A phenylalanine on a strand of the target, flanked by aliphatic side chains, gave this site its hydrophobic centre. The target was the molybdopterin synthase sulfur carrier subunit from Phlebotomus, and the binder was an antibody Fv. Nothing was measured in a lab: every structure and every outcome came from computation.

The target sequence was: MSDRVQVKVLFFAKCREIAGVSSVLYCVPPRVDRHLLVDEICDKFGFGNIRENLIVAINEQYCSAEAGGVLEIKEGDEIALIPPISGG

The starting Fv was: VH: QVQLEQSGAEVKKPGSSVKVSCKASGPTFSIYAYSWVRQAPGQGLEWMGRIVPLYNATNYAQKFQGRVTFTADKSTATSYMELRSLKSEDTAVYYCARDIEPGDAGGMGVWGLGTTVTVSS VL: DIVMTQSPLSLPVIPGEPASISCRSSQSLVHSDGNSYLDWYLQKPGQSPQLLIYLASNRFSGVPDRFSGSGSGTDFTLTISRVEAEDVGVYYCLQLDPGLQYTFGGGTKLEIK

In silico complex, binder last:
């Protein structure tokens, strides 16, 4: 299936600074591997140095990197990218 | 604008527990960090810890480790602080506060009005 | 834990005069991103605390520009260029350890003479 759905990608903290905007409308596959989705967004918006530990939520639901797997994404979903606390 | 609504004042006996609630208004709840801060009468502010409801991450101040538990209910946008084995020195106003932005620590920009907890025999 | 020391403990001022409050930490507050993780808060009489400054120098939205934060590492200063009567209250610094252990300073009470 080649259809893409439009979502709102939300950028916080360092992600917002790098992207230069707090959100963007973006088209993604309705079924996509979490790892591939994060890599695509990070490549698009220049998050290379922080991608490994990004916290990802869809509609305020945590998408654990350890759980992995295929995400189910619908038109109008909100995908939040939250960088971890830096330092330490 | 987000507001934090806290539960009402409590009078407790030594050795008991108290659970204070903090309900967040607004469209988003779980992605932010929520801290609990207390203030004994005539004293300064004391940070007790924080919770990120999104993935139930908690960090407790060392002083309260083992005596305090933070929880959150995403369905009601409410965070909770439970303090056990109460002593008279736990008499204080207990504030909840939310960070201004998810991610990096710092900047508790939204505060509840506080909940007075009085511990007396 | 990081110890935060504020000075002075009490600061009487005349309206229109500048005021300066110092906060010192027992360890550097600089994180790997180069920022110093230190906040300033004001608690007006009978009110909840309110955020003034975050990351040592960033003024929070709605805070008047007479408030400024400066410093890095272990020594930090909150400056009020011209004190107004509404600025009375107790000022607290807060450090934000990367291990997620936060510590308030002891407070500085600003009073009108």
């Amino acid at each position: 299936m080649s259809d893409r759905v439009q979502v709102k990608v939300l950028f916080f903290a360092k992600c917002r600074e790098i992207a230069g905007v707090s959100s963007v409308l973006y088209c993604v596959p309705p079924r996509v591997d979490r790892h591939l989705l994060v890599d695509e967004i990070c490549d698009k918006f220049g998050f290379g140095n922080i991608r490994e530990n990004l916290i990802v939520a869809i509609n305020e639901q945590y998408c654990s990197a350890e759980a992995g797997g295929v995400l189910e994404i619908k038109e109008g979903d909100e995908i939040a990218l939250i960088p971890p606390i830096s330092g330490g | 604008q987000v507001q934090l609504e806290q539960s009402g004042a409590e009078v407790k006996k030594p050795g008991s527990s108290v659970k204070v609630s903090c309900k967040a208004s607004g469209p988003t709840f779980s992605i932010y960090a929520y801290s609990w801060v207390r203030q004994a009468p005539g004293q300064g502010l004391e940070w007790m810890g924080r919770i990120v409801p999104l993935y139930n991450a908690t960090n407790y101040a060392q002083k309260f480790q083992g005596r305090v538990t933070f929880t959150a209910d995403k369905s009601t946008a409410t965070s909770y602080m439970e303090l056990r084995s109460l002593k008279s020195e736990d008499t204080a106003v207990y504030y909840c506060a939310r960070d201004i932005e998810p991610g990096d620590a710092g900047g508790m920009g939204v505060w509840g009005l506080g909940t007075t907890v009085t511990v007396s025999s | 834990d990081i110890v935060m020391t504020q000075s002075p403990l009490s600061l009487p001022v005349i309206p229109g005069e500048p005021a300066s409050i110092s906060c010192r930490s027992s360890q550097s507050l600089v994180h790997s991103d180069g920022n110093s993780y230190l906040d300033w808060y004001l608690q007006k009489p009978g009110q909840s605390p309110q955020l003034l400054i975050y990351l040592a120098s960033n003024r929070f939205s709605g805070v008047p520009d007479r408030f400024s934060g400066s410093g890095s590492g272990t020594d930090f200063t909150l400056t009020i260029s011209r004190v107004e009567a509404e600025d009375v209250g107790v000022y607290y610094c807060l450090q934000l350890d990367p291990g997620l252990q936060y510590t308030f300073g002891g407070g500085t009470k600003l009073e009108i003479k």

Residue numbers run sequentially along each chain and follow no antibody scheme. At the start, heavy-chain Ile31 and Pro102 rested on that phenylalanine, the target's Phe12, and on its neighbour Ile82. Heavy-chain Ser30, Leu54 and Tyr55 met the target loop from Glu60 to Tyr62, heavy-chain Glu101 paired with target Arg16, and the light chain reached the target's tail from Ile85 to Gly87. Each step was made on the best design so far and compared with it.

The heavy-chain P27K variant's predicted affinity stayed about level with that of the start. Proline and lysine alike only grazed target Glu60 from this CDR-H1 position, so the added charge apparently found no partner. Heavy-chain Arg50 and Asp104 settled against target Ile85 without evident benefit, and proline was kept.

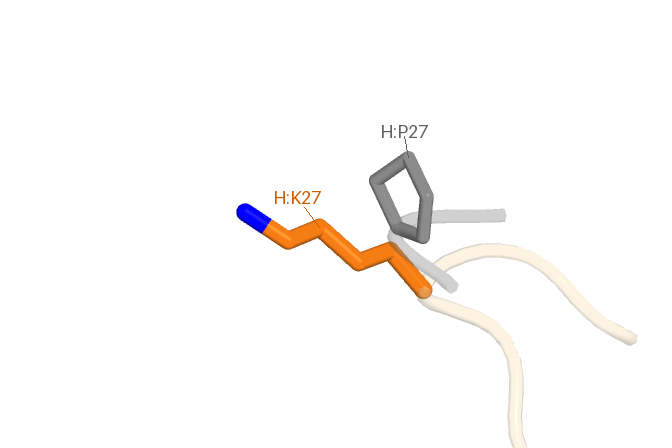
Heavy-chain P27K is shown with the old side chain gray and the new one orange; target residues, blue in close-ups, are too distant to appear here. Dashes in these pictures mark polar contacts in a single prediction; the text follows the consensus of the predictions, so the two can differ.

The thing to know about heavy-chain G103Y is that it greatly weakened the modelled interaction. This CDR-H3 glycine had brushed target Ile82, Pro83 and Ile85, whereas the tyrosine variant could not be placed reliably. There may have been no room for a ring, or the loop may have needed glycine's backbone freedom.

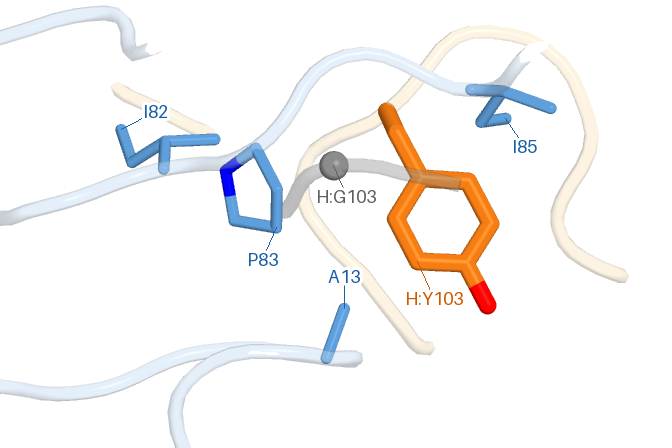
Heavy-chain G103Y is shown with target Ala13, Ile82, Pro83 and Ile85.

In silico, heavy-chain S30I lowered affinity sharply. The serine, in CDR-H1, had hydrogen-bonded to target Glu60 through both its backbone and its hydroxyl. No trustworthy complex emerged with isoleucine, which is bulkier and has no hydroxyl, and so probably could not maintain that close polar fit.

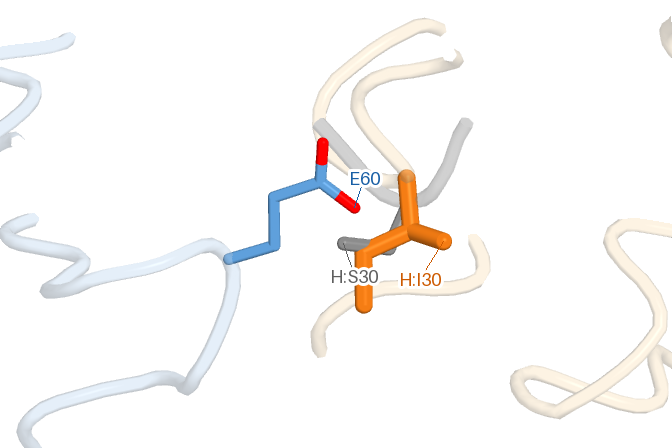
Heavy-chain S30I is shown beside target Glu60.

Set against the best design so far, heavy-chain P102Q was far inferior in predicted binding. Proline had laid its ring on target Phe12 and Ile82, and with glutamine the binding mode became uncertain. A flexible polar side chain was presumably a poor match for that nonpolar surface.

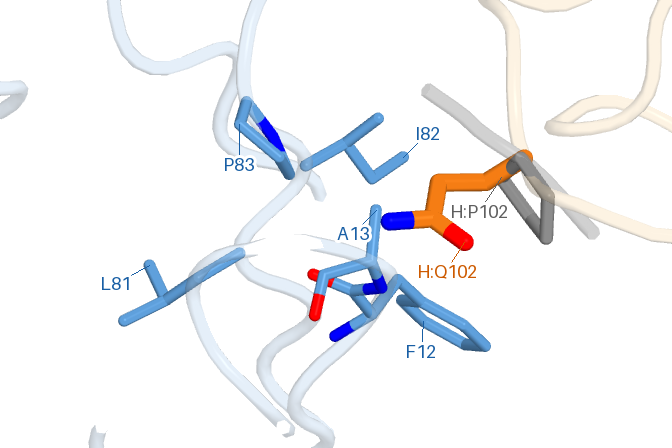
Heavy-chain P102Q is laid onto the earlier design's pose, near target Phe12, Ala13 and Ile82.

For heavy-chain E101Q, the prediction was a large loss of binding. This CDR-H3 glutamate had touched target Phe12 and Ala13, hydrogen-bonded to the Ala13 backbone and formed a salt bridge with Arg16. The variant had no dependable placement. Since glutamine keeps nearly the same shape, the missing negative charge was the likeliest cause.

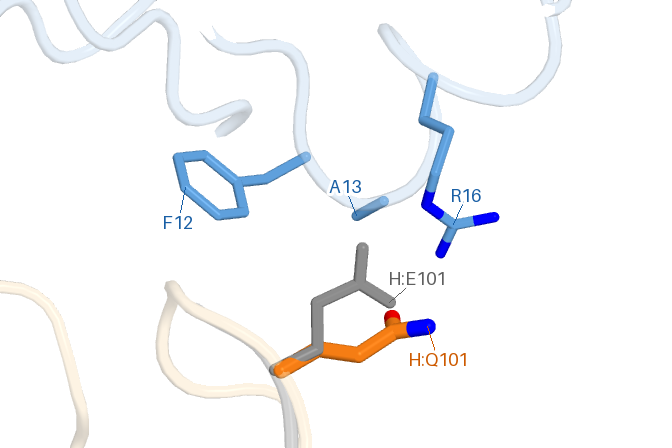
Heavy-chain E101Q is overlaid on the earlier design's pose, with target Phe12, Ala13 and Arg16.

The heavy-chain R50N variant's computed affinity remained close to that of the starting design, which stayed in place. Both the long arginine and the short asparagine made only glancing contact with target Ile85 from CDR-H2, suggesting that neither reach nor charge mattered much here.

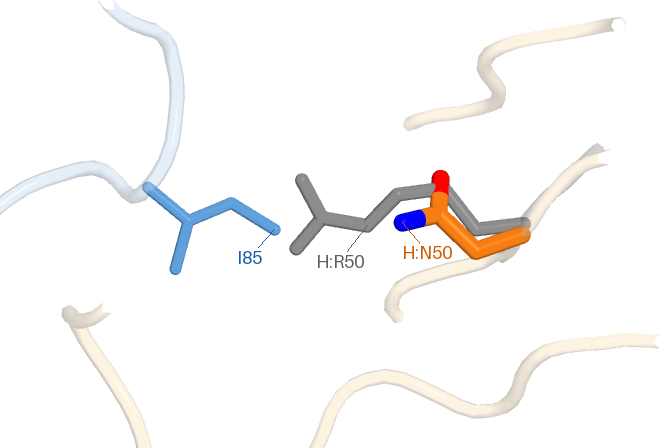
Heavy-chain R50N is shown beside target Ile85.

Heavy-chain D104V strengthened the predicted interaction and was carried forward. The CDR-H3 aspartate had hardly reached target Ala13 and Ile85, while valine packed against Ala13. A small hydrophobic group plausibly suited that methyl better than a carboxylate, which is costly to take out of water. Elsewhere, light-chain Pro98 gained contact with target Gly87, and heavy-chain Glu101 eased off target Phe12.

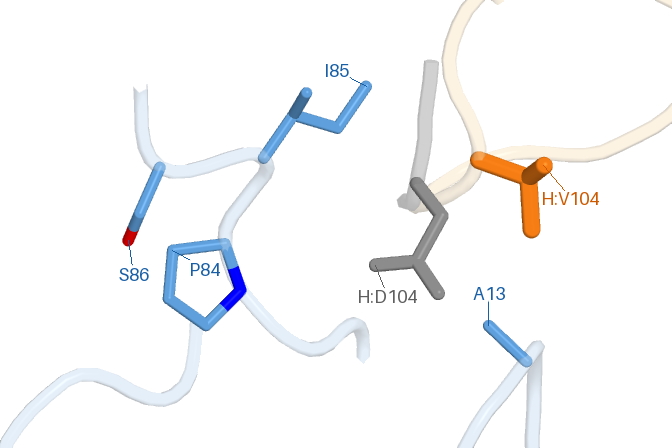
Heavy-chain D104V is shown with target Ala13, Pro84, Ile85 and Ser86.

By calculation, heavy-chain T28R raised affinity, and it joined D104V in the best design so far. Threonine had leaned on target Glu60 from CDR-H1. Arginine instead lay against target Leu10 and formed a salt bridge with Glu78, a natural use of its aliphatic stem and charged tip. Those gains seemingly outweighed the nearby positive charge of target Lys8 and the loss of heavy-chain Ser30's hydrogen bond to the target Glu60 backbone.

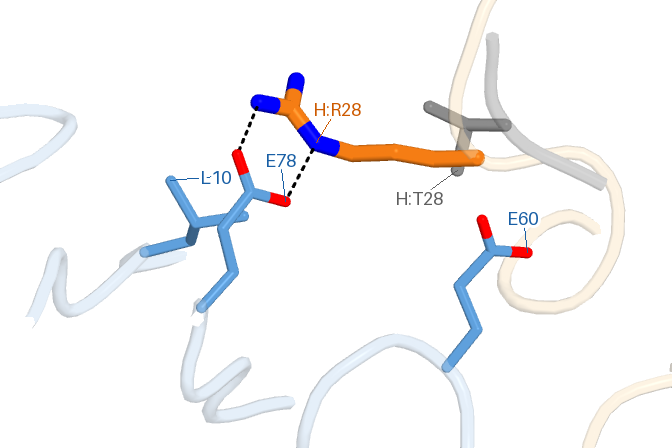
Heavy-chain T28R is shown with target Leu10, Glu60 and Glu78.

Compared with that design, light-chain L100Q was indistinguishable in modelled binding and was not kept. This CDR-L3 leucine had touched target Ile85 at the start but by now had no persistent contact. Glutamine made none either, so there was probably little to lose or gain.

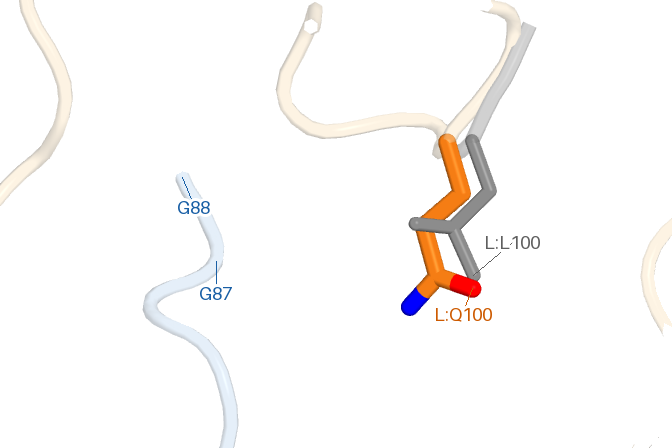
Light-chain L100Q is shown with target Gly87 and Gly88.

The predicted call on heavy-chain L54I was much reduced binding. Leucine, in CDR-H2, had fitted against target Ala57, Glu60 and Tyr62. Isoleucine kept Glu60 and Tyr62 but traded Ala57, on the strand, for Gln61 in the loop. The isomers differ only in where they branch, so the position appeared to need leucine's particular shape as well as its hydrophobicity.

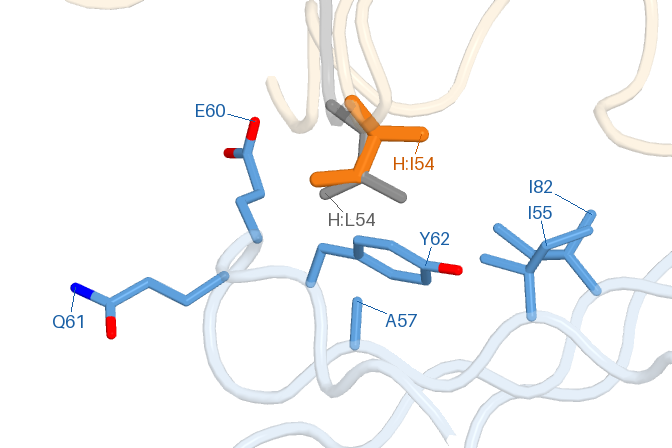
Heavy-chain L54I is shown among target Ile55, Ala57, Glu60, Gln61, Tyr62 and Ile82.

The light-chain H31Y variant's expected affinity held level with the best design so far, and histidine stayed. It had only skimmed target Ser86 from CDR-L1, and tyrosine found no lasting contact, consistent with a position at the fringe of the interface.

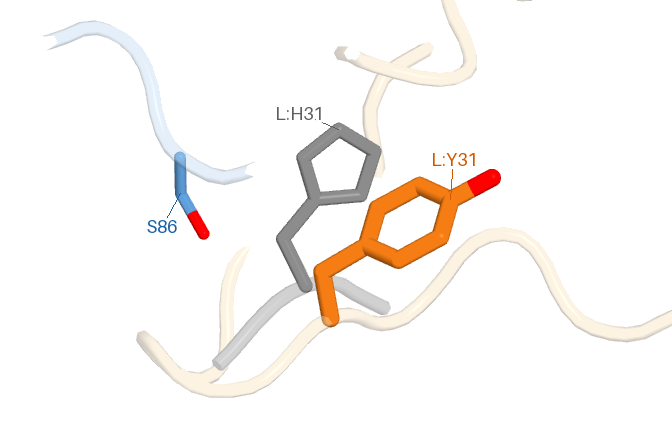
Light-chain H31Y is shown beside target Ser86.

What heavy-chain L54R did was to weaken the computed interaction severely. Leucine's packing on target Ala57, Glu60 and Tyr62 gave way to a complex too uncertain to interpret. Even with a glutamate nearby, a long charged side chain was probably unable to reproduce leucine's snug fit.

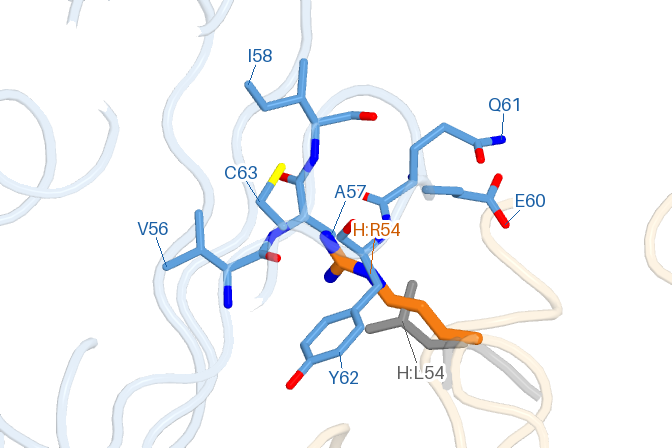
Heavy-chain L54R is laid onto the earlier design's pose, among target Ala57, Glu60, Gln61 and Tyr62.

In silico, heavy-chain P102Y cut affinity steeply. An aromatic ring can pack well on residues like target Phe12 and Ile82, where the proline sat, but this variant found no convincing position. Its size, or the loss of proline's restraint on the CDR-H3 backbone, may have been responsible.

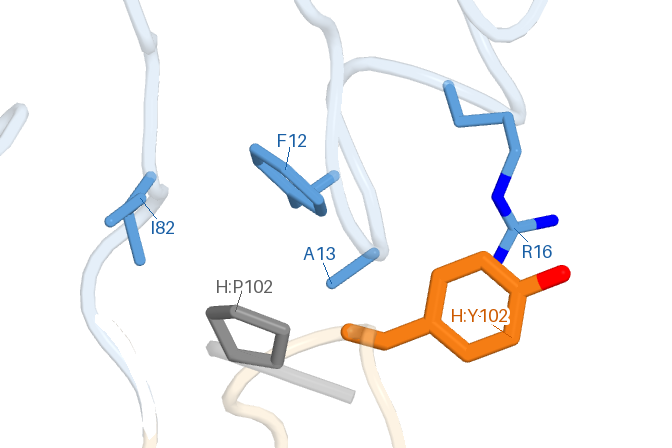
Heavy-chain P102Y is overlaid on the earlier design's pose, with target Phe12, Ala13, Arg16 and Ile82.

Set against the best design so far, heavy-chain I31L was superior in predicted binding, and it was retained alongside T28R and D104V. Leucine preserved this CDR-H1 position's packing on target Phe12 and Ile82 and also reached Glu60. Heavy-chain Lys74, in the framework, gained a hydrogen bond to the target Glu60 backbone. Moving the branch outward by a carbon seemed to let the side chain span the hydrophobic centre and the adjoining loop.

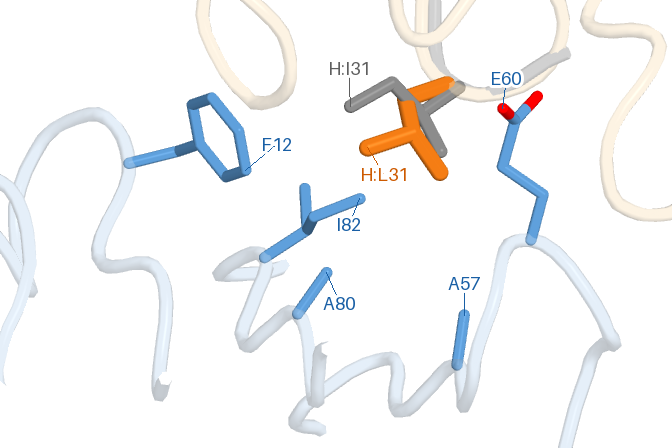
Heavy-chain I31L is shown with target Phe12, Ala57, Glu60, Ala80 and Ile82.

For heavy-chain R28G, the prediction was reduced binding. Glycine gave up arginine's contacts with target Leu10 and Glu78 and made a backbone hydrogen bond to Glu60. Heavy-chain Lys74 lost its bond to target Glu60, while heavy-chain Leu54 picked up target Gln61. Neither the new contacts nor relief from target Lys8 appeared to repay the losses.

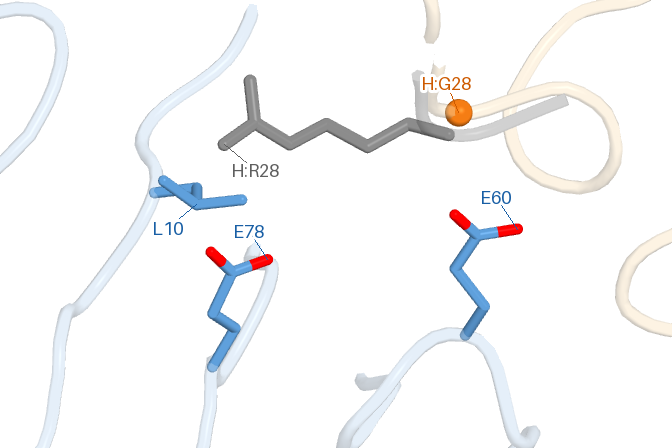
Heavy-chain R28G is shown with target Leu10, Glu60 and Glu78.

The heavy-chain R50W variant's modelled affinity sank far below that of the best design so far. Arginine had scarcely met target Ile85, and tryptophan made no stable contact. However, heavy-chain Ala105 came off target Ile85, and heavy-chain Glu101 lost the packing on target Phe12 that it had by then recovered. Since asparagine had been tolerated here, the bulky indole probably acted indirectly, by displacing CDR-H3.

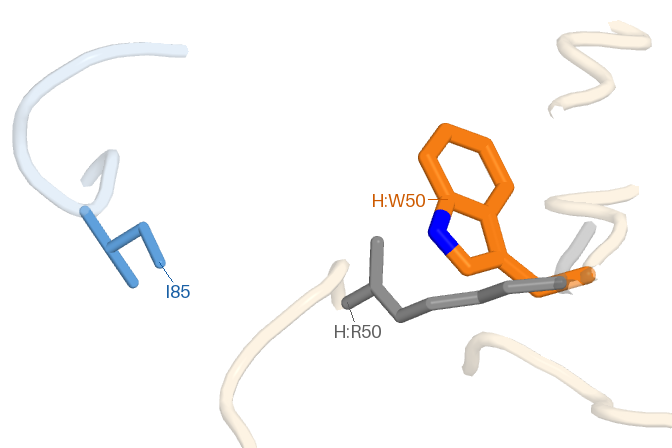
Heavy-chain R50W is shown beside target Ile85.

The point about heavy-chain P102H is that it badly weakened the predicted interaction. With histidine replacing the proline on target Phe12 and Ile82, no reliable arrangement was found. Glutamine, tyrosine and histidine are all larger and more polar than proline and all free its backbone, so these possible causes could not be separated.

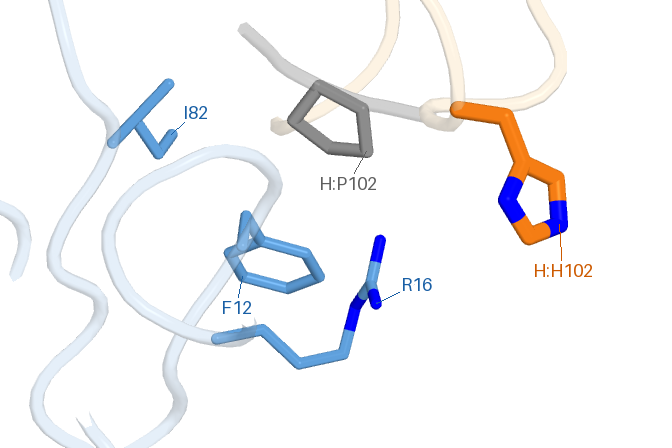
Heavy-chain P102H is laid onto the earlier design's pose, with target Phe12, Arg16 and Ile82.

By calculation, heavy-chain R28S lowered affinity, and arginine stayed. Like glycine, serine made a backbone hydrogen bond to target Glu60 in place of the packing on Leu10 and the salt bridge to Glu78. Together with the original threonine, these replacements suggested that short, neutral side chains left that part of the target unused.

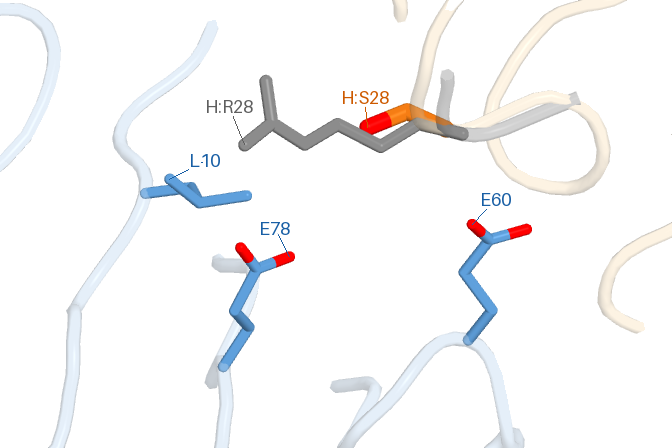
Heavy-chain R28S is shown with target Leu10, Glu60 and Glu78.

The best design overall carried heavy-chain T28R/I31L/D104V. Its predicted binding was far better than that of the start, and its interface was modelled with confidence.

Its sequence was: VH: QVQLEQSGAEVKKPGSSVKVSCKASGPRFSLYAYSWVRQAPGQGLEWMGRIVPLYNATNYAQKFQGRVTFTADKSTATSYMELRSLKSEDTAVYYCARDIEPGVAGGMGVWGLGTTVTVSS VL: DIVMTQSPLSLPVIPGEPASISCRSSQSLVHSDGNSYLDWYLQKPGQSPQLLIYLASNRFSGVPDRFSGSGSGTDFTLTISRVEAEDVGVYYCLQLDPGLQYTFGGGTKLEIK

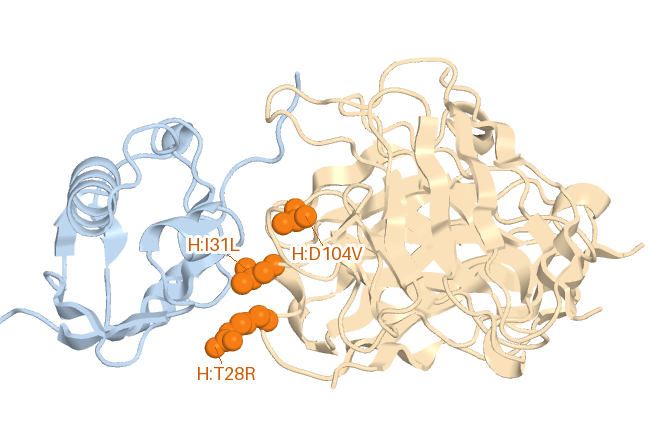
The whole final complex is shown with the target pale blue, the binder pale orange and the side chains that differ from the start as orange spheres.

The predictions favored a binder that covered target Phe12 and Ile82 with closely fitting nonpolar side chains, leucine at heavy-chain 31 and proline at 102. They also preferred leucine at heavy-chain 54, against target Ala57 and Tyr62, and valine over aspartate at heavy-chain 104, against target Ala13. Around that centre they favored matched polar groups: heavy-chain Glu101 for target Arg16, heavy-chain Arg28 for target Leu10 and Glu78, and the small hydroxyl of heavy-chain Ser30 for target Glu60. Heavy-chain Tyr55 and Ala105 added packing, though neither was varied.

The changes to avoid, by the same predictions, were bulky side chains at heavy-chain 30 and 103, tryptophan at 50, larger polar residues at 102, removal of the charge at 101 and a short side chain at 28. Replacements at heavy-chain 27 and light-chain 31 and 100 made little difference. Even isomers had to be judged site by site, since leucine outdid isoleucine plainly at heavy-chain 31 and by a wide margin at 54.